The target was restriction endonuclease subunit R from a Saprospirales bacterium.

Target sequence: MIDINLHEFRSQLKVRSKGNTKFIWDPLRKKYLVPQPEELVRQLLILYLTQKLDYPISRIQVEKSLKVFGQSKRYDIIVYDQDIKPYLLIECKSHKETINQSVLDQASRYNITLNAPYLLVTNGVQTYCCAIDKGNKKAKFLREVPNYND

Starting minibinder sequence: MKSLDEELEELKLLFKMRKALRKLNKKLIKRIDKAEKKGGEASAELWAEQIRTMSKHEEKMLKKVKQ

Here is the predicted structure of the unmutated complex.
């Protein structure tokens, strides 16, 4: 697995309090939300990508629904390259869930039509990233998350 | 439903508790690197072992955090 401490990006969260409830700013959906555990992991990962790896936030889409083989599929995060083609497909889980092979297999099935060259799965504690051969025929696990194209 | 601070503290605790997992992960990665120089098939089996091993230890950590 790739050794990433997503918790260390907590200081970059924009937090607002209303009564006893804390909200965090979602820069992609441009609103404050009360984060469920999976959403918290998602927002921390976005900070890691944008602030440590210099991913342009304008190329990141969250909770995108697309038609795949006539069916509506909901993707967690899609990062697009400079040519607006899928670059990195990401699946975030709650830190209360383990990452196992079935999670990786599901992410790979979602990528069949998108054909992103990279997949990432994380629960905020464990992170795996793969380079994907065209058509999901072969996956190679990486030692680090790829830098953004260019 | 837990608060933002409680969820962040759980993440911090889980990350701290995986210290032994970091050492094991480094050991498995070294084995994978050696196998990749010899051929990709052995590397695939070692990656599957890594995932199983990390998931097993994380399940134990999650039980401790929930208590």
């Amino acid at each position: 697995m790739i050794d990433i401490n997503l918790h260390e990006f907590r200081s970059q969260l924009k937090v607002r309090s209303k009564g006893n409830t804390k909200f965090i700013w979602d820069p992609l959906r441009k609103k404050y939300l009360v984060p469920q555990p999976e959403e918290l992991v998602r927002q921390l990962l976005i900070l890691y990508l944008t602030q440590k790896l210099d991913y342009p936030i304008s190329r990141i889409q969250v909770e995108k629904s697309l038609k795949v083989f006539g069916q509506s599929k909901r993707y967690d995060i899609i990062v697009y390259d400079q040519d607006i083609k899928p670059y990195l497909l990401i699946e975030c889980k709650s830190h209360k869930e383990t990452i196992n092979q079935s999670v990786l297999d599901q992410a790979s099935r979602y990528n069949i039509t998108l054909n992103a060259p990279y997949l990432l799965v994380t629960n905020g504690v464990q992170t795996y990233c793969c380079a994907i051969d065209k058509g999901n025929k072969k996956a190679k696990f990486l030692r680090e998350v790829p830098n953004y194209n260019d | 439903m837990k608060s933002l601070d409680e969820e962040l503290e759980e993440l911090k605790l889980l990350f701290k508790m995986r210290k032994a997992l970091r050492k094991l992960n480094k050991k498995l990665i070294k084995r994978i690197d050696k196998a990749e120089k010899k051929g990709g098939e052995a590397s695939a089996e070692l990656w599957a072992e890594q995932i199983r091993t990390m998931s097993k230890h994380e399940e134990k950590m999650l039980k401790k955090v929930k208590q």

All structures and binding outcomes here were computational predictions, and none was measured.

## Variant 1: positions 5 and 36

Swapping in Asp5 to Thr and Glu36 to Ala, both in the binder's first helix, was predicted to give a weaker binder. Asp5 had formed a salt bridge with target Lys22, which threonine replaced with a hydrogen bond. Glu36 had paired with target Arg143, whereas alanine made no lasting contact. Binder Ile29 picked up packing against that arginine, apparently too little to make up for the lost charge pairs. Either substitution could have caused the decline, and the starting design remained the running best.

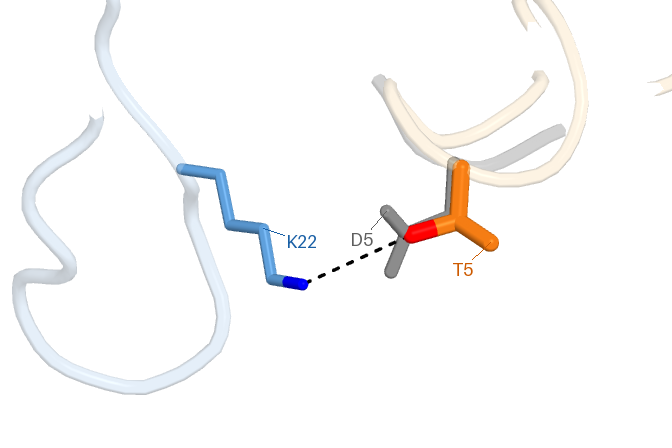
Asp5 to Thr beside target Lys22, with the old side chain in gray, the new one in orange and the target in blue. Throughout, dashed lines are the polar contacts of just the one model drawn; the description keeps to bonds found in a majority of the models.

## Variant 2: positions 12 and 18

With Lys12 to Asn and Arg18 to Trp in the first helix, the variant was predicted to bind much like the running best. Asn12 rested against target His7 as the lysine had. Arg18's salt bridge to target Asp3 and hydrogen bond to the backbone of target Val125 gave way to tryptophan packing against target Met1, Val125 and Gln126. The added packing may have offset the lost polar contacts. Neither substitution was kept.

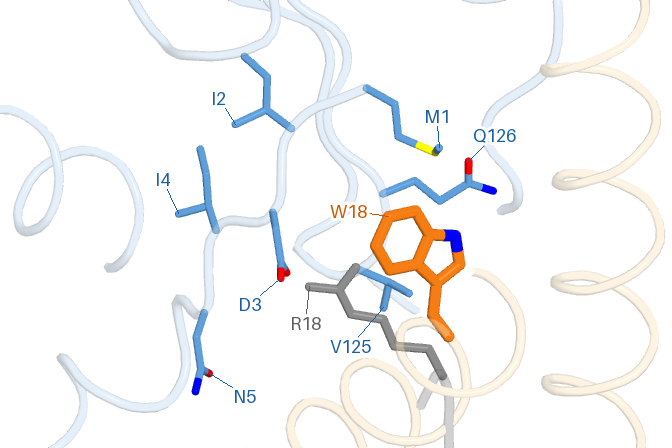
Arg18 to Trp among target Met1, Asp3, Val125 and Gln126.

## Variant 3: positions 15 and 36

After Phe15 to Lys and Glu36 to Asn in the first helix, affinity was expected to fall sharply. Phe15 had lain against target Asn5 and Glu36 had paired with target Arg143, but the variant could not be placed reliably on the target, leaving no new contacts to compare. Trading an aromatic ring for a charge, losing the salt bridge, or both could have been responsible. Both substitutions were dropped.

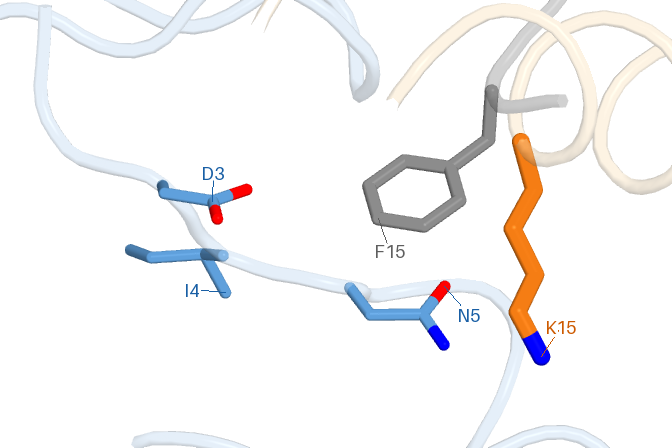
Phe15 to Lys near target Asp3, Ile4 and Asn5.

## Variant 4: position 55

Ser55 to Ala, in the second helix, left predicted binding essentially unchanged. The serine had hydrogen bonded to the backbone of target Ile99, while alanine, lacking the hydroxyl, sat against target Asn100. That hydrogen bond therefore seemed dispensable. The running best retained its serine.

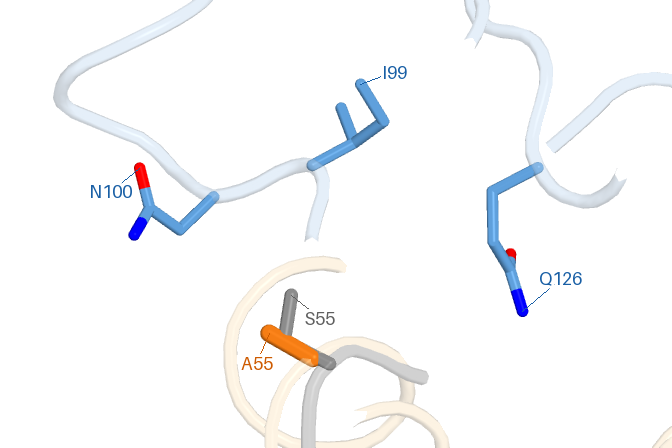
Ser55 to Ala with target Ile99, Asn100 and Gln126.

## Variant 5: positions 2 and 62

Introducing Lys2 to Glu in the N-terminal loop and Leu62 to Ile in the second helix was predicted to give a stronger binder. Lys2 had held a positive charge close to target Lys96, and glutamate turned that arrangement into a salt bridge. Ile62, which branches closer to the backbone than leucine, kept the contact with target Lys96 and also reached target Glu97. Both changes looked chemically reasonable, but their contributions could not be separated. The pair was carried forward in the new running best.

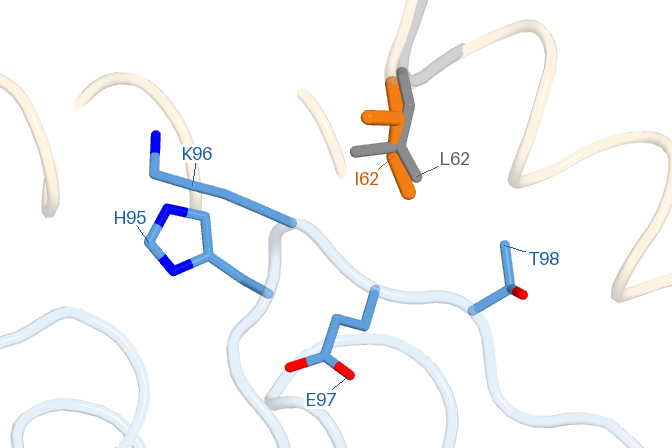
Leu62 to Ile alongside target His95, Lys96, Glu97 and Thr98.

## Variant 6: position 36

With Glu36 to Trp alone, the variant was predicted to bind far more loosely. The first-helix glutamate had formed a salt bridge with target Arg143, and with tryptophan there, no dependable model of the complex emerged. Alanine had also removed this charge in variant 1, with a milder result, so the bulk of the indole ring probably added to the cost. Glu36 stayed.

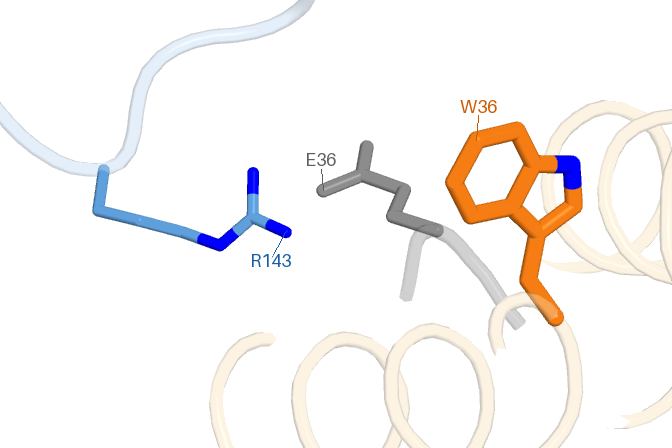
Glu36 to Trp near target Arg143, with the variant laid onto the earlier design's pose.

## Variant 7: position 58

In the case of Glu58 to Gln, in the second helix, affinity was expected to stay about where it was. Glutamate had packed against target Thr98 and Gln126 and hydrogen bonded to target Asn123. The similarly sized but neutral glutamine lost that bond, kept the packing and added target Val125. The charge did not appear essential here, and the substitution was not adopted.

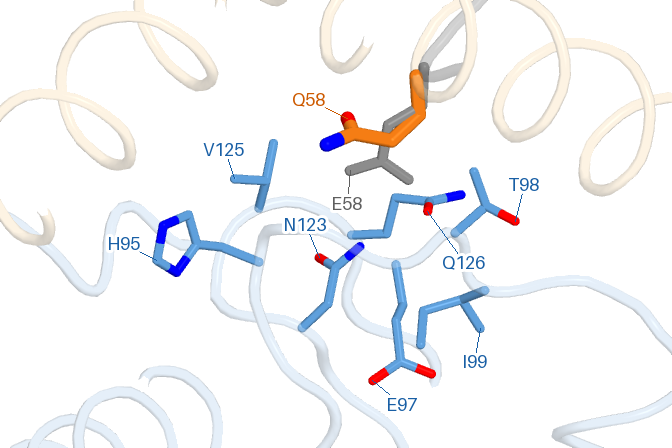
Glu58 to Gln among target Thr98, Asn123, Val125 and Gln126.

## Variant 8: positions 18 and 50

Arg18 to Ser in the first helix and Gln50 to Asn in the second together strengthened predicted binding. Arginine had made a salt bridge with target Asp3, packed against target Met1 and Val125, and hydrogen bonded to the latter's backbone. Serine only grazed that valine. Asn50 kept glutamine's hydrogen bond to target Tyr128 and added one to the backbone of target Met1.

The shorter amide may have fitted better between those partners, or removing the long arginine may have eased the fit nearby. Neither explanation was tested separately. Both substitutions entered the running best.

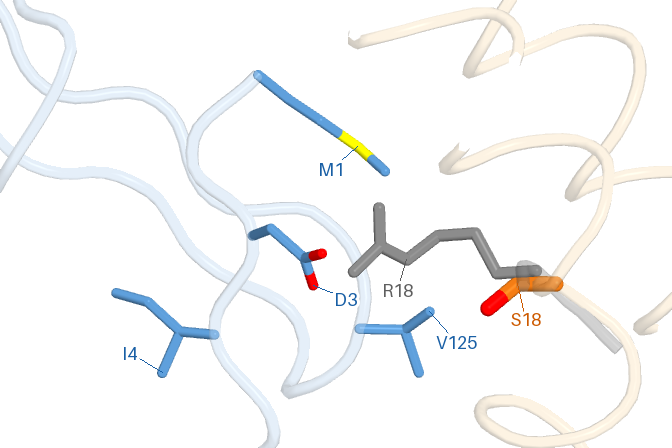
Arg18 to Ser with target Met1, Asp3, Ile4 and Val125.

## Variant 9: positions 5 and 11

Swapping in Asp5 to Thr and Leu11 to Ala in the first helix was predicted to leave a much weaker binder. Asp5 had paired with target Lys22, and Leu11 had nestled against target His7, His95 and Gly124. The variant's position on the target was too uncertain to assign contacts. Since Thr5 had been compatible with a defined complex in variant 1, the loss of leucine's hydrophobic bulk was the likelier cause, although it was not isolated. The running best was unchanged.

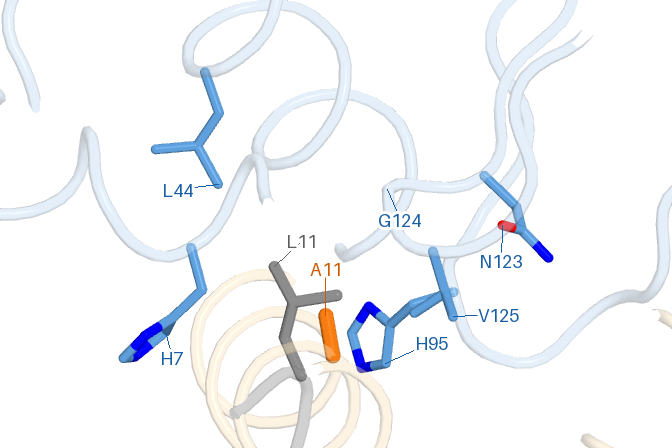
Leu11 to Ala near target His7, His95 and Gly124, with the variant superimposed on the earlier design's pose.

## Variant 10: positions 22 and 47

With Arg22 to His in the first helix and Trp47 to Glu in the second, the variant was predicted to bind more loosely. His22 touched target Met1 and Asp3 but lacked arginine's salt bridge to the aspartate. Glu47 still met target Phe141, though without tryptophan's broad aromatic face. It also paired with target Arg143, but binder Glu36 lost its own bridge to that residue, so the new pair seemed merely to replace an old one. Either substitution could have contributed, and neither was kept.

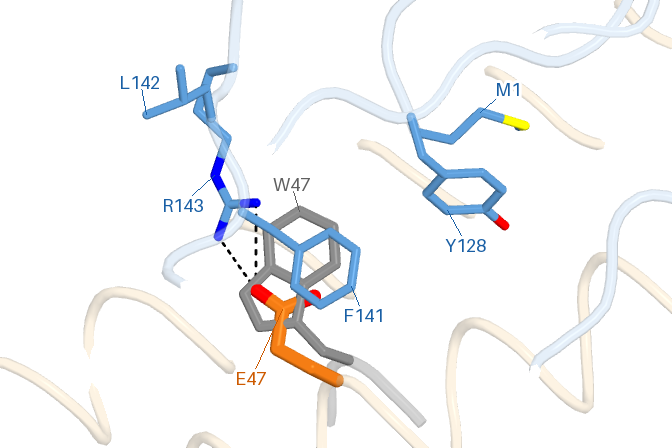
Trp47 to Glu beside target Tyr128, Phe141 and Arg143.

## Variant 11: position 10

After Glu10 to Leu in the first helix, affinity was expected to hold roughly steady. Glutamate had rested on target His95 and formed a salt bridge with target Lys96, while leucine packed against both. Binder Glu2 and Glu7 also paired with that lysine, which may explain why this charge could be spared. The running best kept Glu10.

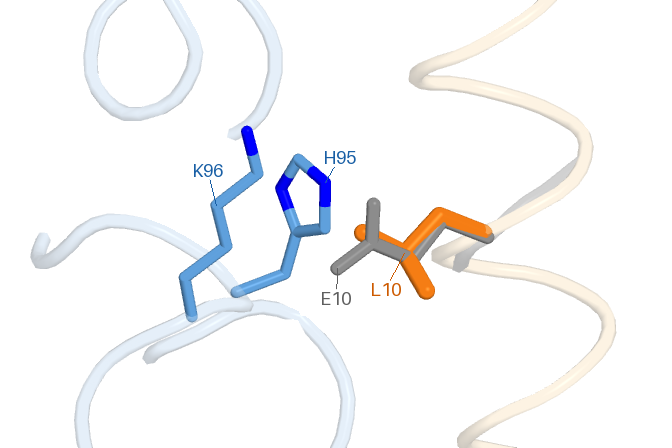
Glu10 to Leu next to target His95 and Lys96.

## Variant 12: position 25

Asn25 to Tyr, in the first helix, greatly weakened predicted binding. Asparagine had both packed against target Met1 and hydrogen bonded to its backbone. Tyrosine lost that bond, spread across target Met1, Ile2 and Tyr128, and bonded to the backbone of target Leu142 instead. Near the start of the helix, binder Asp5, Glu7 and Leu8 all lost contacts. The large ring may have shifted the helix while removing a well-placed polar interaction, outweighing its extra local packing. Asn25 was retained.

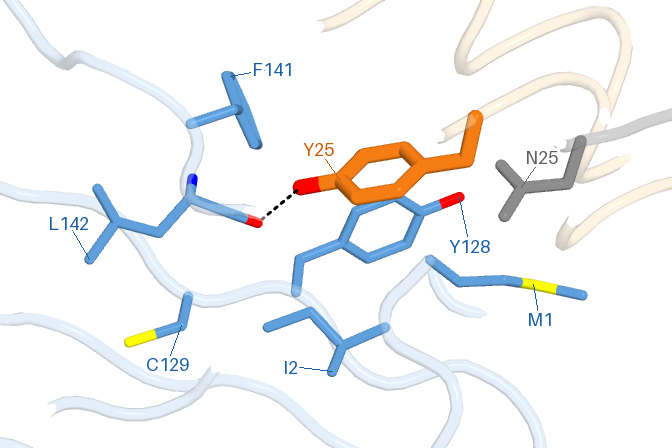
Asn25 to Tyr among target Met1, Ile2, Tyr128 and Leu142.

## Variant 13: positions 25 and 62

Introducing Asn25 to Met in the first helix and Ile62 to Tyr in the second was predicted to give a weaker binder. Met25 preserved the packing against target Met1 but not the hydrogen bond to its backbone. Tyr62 stayed against target Lys96 and lost isoleucine's contact with target Glu97. The result again fitted a role for the Asn25 hydrogen bond, though the change at position 62 could have shared the blame. Both substitutions were discarded.

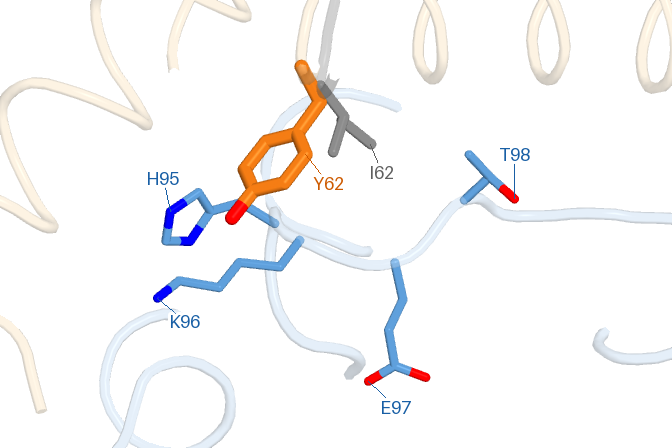
Ile62 to Tyr alongside target His95, Lys96, Glu97 and Thr98.

## Variant 14: position 51

With Ile51 to Asp in the second helix, the variant was predicted to bind much more loosely. Isoleucine had filled a patch formed by target Asn100, Gln101, Leu104, Tyr128 and Phe141. Aspartate made only glancing contact with target Gln101, Leu104 and Tyr128, and neighbouring binder Asn50 lost a hydrogen bond to that tyrosine. A short, charged side chain probably suited this largely nonpolar patch poorly, since burying it would strip away water without supplying an opposite charge. Ile51 stayed.

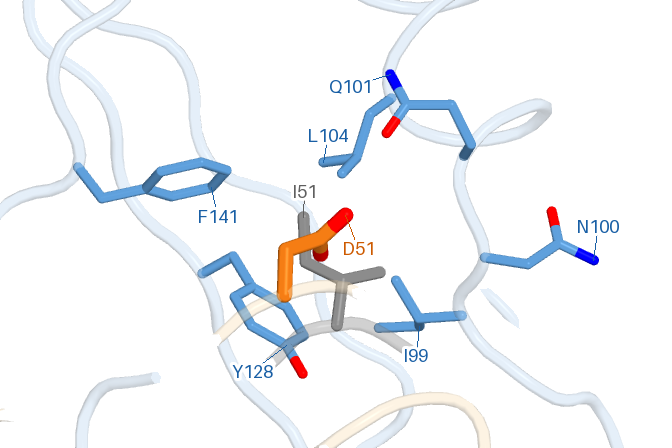
Ile51 to Asp with target Asn100, Gln101, Leu104, Tyr128 and Phe141.

## Variant 15: positions 11 and 50

In the case of Leu11 to Phe in the first helix and Asn50 to Gln in the second, affinity was expected to remain about the same. Phe11 kept leucine's contacts with target His7, His95 and Gly124 and extended to target Val41 and Leu44. Gln50 hydrogen bonded to and leaned on target Tyr128 but lost the bond to the backbone of target Met1. Position 11 appeared to have room for a larger hydrophobic group, though a gain at one site might have masked a loss at the other. Neither substitution was carried forward.

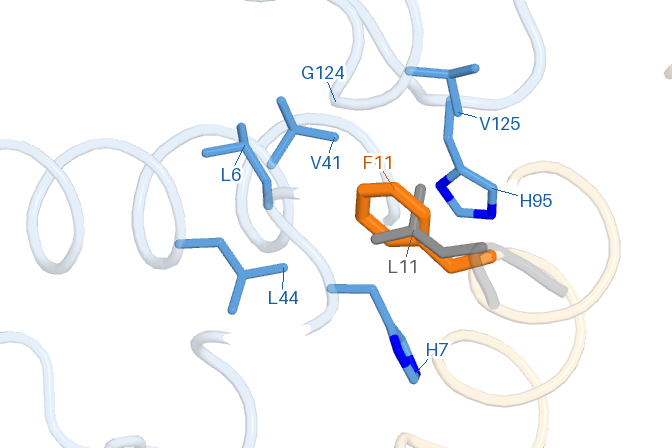
Leu11 to Phe among target His7, Val41, Leu44, His95 and Gly124.

## Variant 16: positions 2 and 17

Glu2 to Lys in the N-terminal loop and Met17 to Lys in the first helix left predicted binding about the same. Lys2 replaced the salt bridge to target Lys96 with neighbouring positive charges, while position 17 had no persistent target contact before or after. The contacts did not explain why the charge reversal was tolerated. The result hinted that Ile62 had mattered more than Glu2 in variant 5, without establishing it. The running best stood.

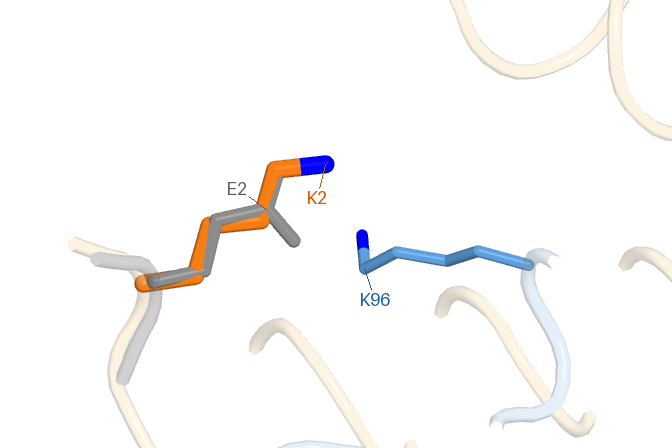
Glu2 to Lys beside target Lys96.

## Variant 17: positions 14 and 59

Swapping in Leu14 to Glu in the first helix and Glu59 to Leu in the second was predicted to give a comparably good binder. Glu14 kept leucine's packing against target His95 and added a hydrogen bond to it, while binder Glu7 lost its packing on the same ring, so those changes may have balanced. Position 59 only brushed target Thr98 with either side chain. Neither substitution was adopted.

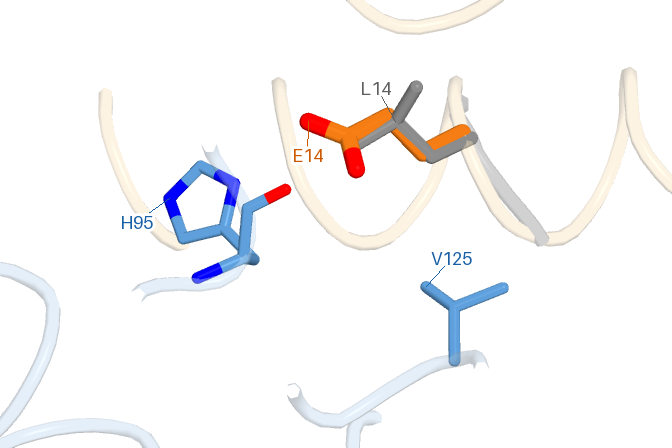
Leu14 to Glu near target His95 and Val125.

## Variant 18: position 54

With Met54 to Ser in the second helix, the variant was predicted to bind more tightly. The methionine had lain against target Met1, whereas serine hydrogen bonded to target Gln126 and Tyr128. Binder Leu21 now packed against target Met1, binder Phe15 reached target Val125, and the backbone of binder Asn50 gained a hydrogen bond to target Tyr128. A small hydroxyl side chain probably satisfied the nearby polar groups while letting the surrounding residues settle closer. This variant became the running best.

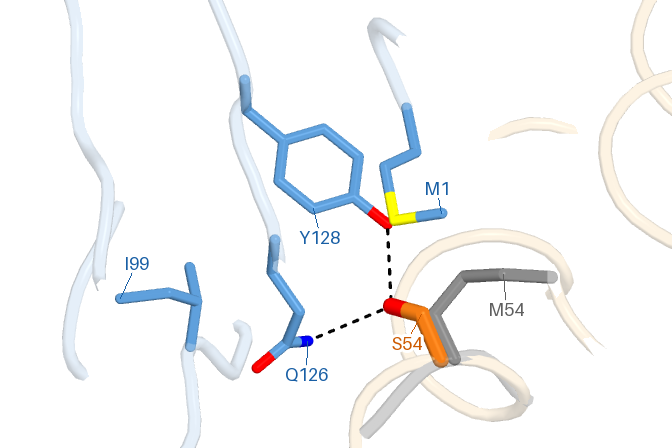
Met54 to Ser with target Met1, Ile99, Gln126 and Tyr128.

## Variant 19: position 15

After Phe15 to Tyr in the first helix, affinity was expected to decrease. Phenylalanine had packed against target Ile4, Asn5 and Val125. Tyrosine stayed on target Asn5 and gained packing and a hydrogen bond with target Asp3, but left the two hydrophobic residues. Binder Leu21 also lost its contact with target Met1, and binder Asn25 and Asn50 lost their bonds to that residue's backbone. Accommodating the hydroxyl seemed to cost more than its new bond returned, and Phe15 was retained.

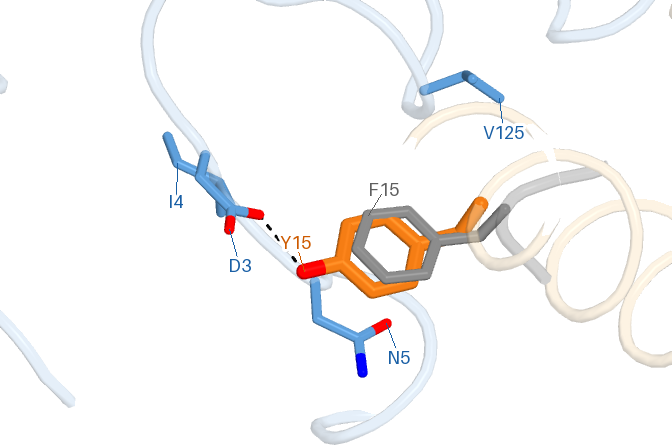
Phe15 to Tyr among target Asp3, Ile4, Asn5 and Val125.

## The final design

The best design overall was variant 18, which carried Lys2 to Glu, Arg18 to Ser, Gln50 to Asn, Met54 to Ser and Leu62 to Ile. It was predicted to bind far more strongly than the starting design, and its interface was modelled with confidence.

Final sequence: MESLDEELEELKLLFKMSKALRKLNKKLIKRIDKAEKKGGEASAELWAENIRTSSKHEEKMIKKVKQ

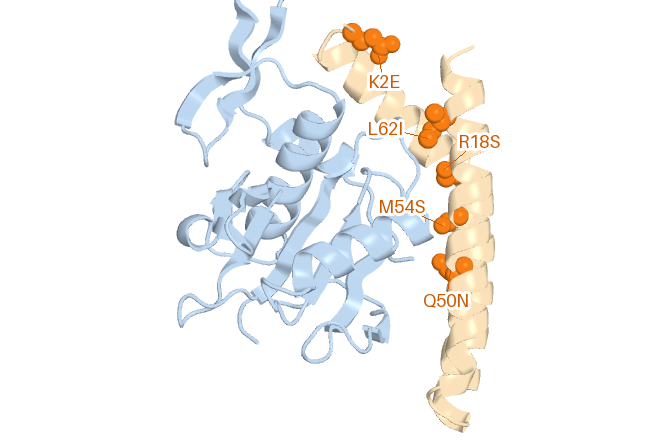
The whole final complex, with the target in pale blue, the binder in pale orange and the side chains that differ from the start as orange spheres.

## What the predictions favored

The predictions favored hydrophobic anchors on both binder helices. The clearest was Ile51, against target Leu104, Tyr128 and Phe141. Position 15 did best with phenylalanine, facing target Ile4, Asn5 and Val125, and position 11 appeared to need a substantial nonpolar side chain, leucine or phenylalanine, near target His7 and His95. Binder Leu4, Leu8, Trp47 and Ile62 supplied further packing, though none was tested alone.

Around target Met1, Gln126 and Tyr128, the models favored compact hydrogen-bonding side chains: asparagine at binder position 25, serine at 54 and, less certainly, asparagine at 50. Glutamate was preferred at 36, opposite target Arg143. The salt bridges from binder Asp5 to target Lys22 and from binder Arg22 to target Asp3 may also have helped, but were changed only in paired substitutions. Binder positions 2, 10, 18 and 58 tolerated a change of charge.

The substitutions to avoid, on these predictions, were those that put a charge or hydroxyl on the anchors at 15 and 51, probably those that shrank position 11, and those that placed a bulky aromatic ring at 25 or 36. A new contact was no guarantee of better predicted binding, particularly when it came at the expense of hydrogen bonds to the target's N-terminal backbone.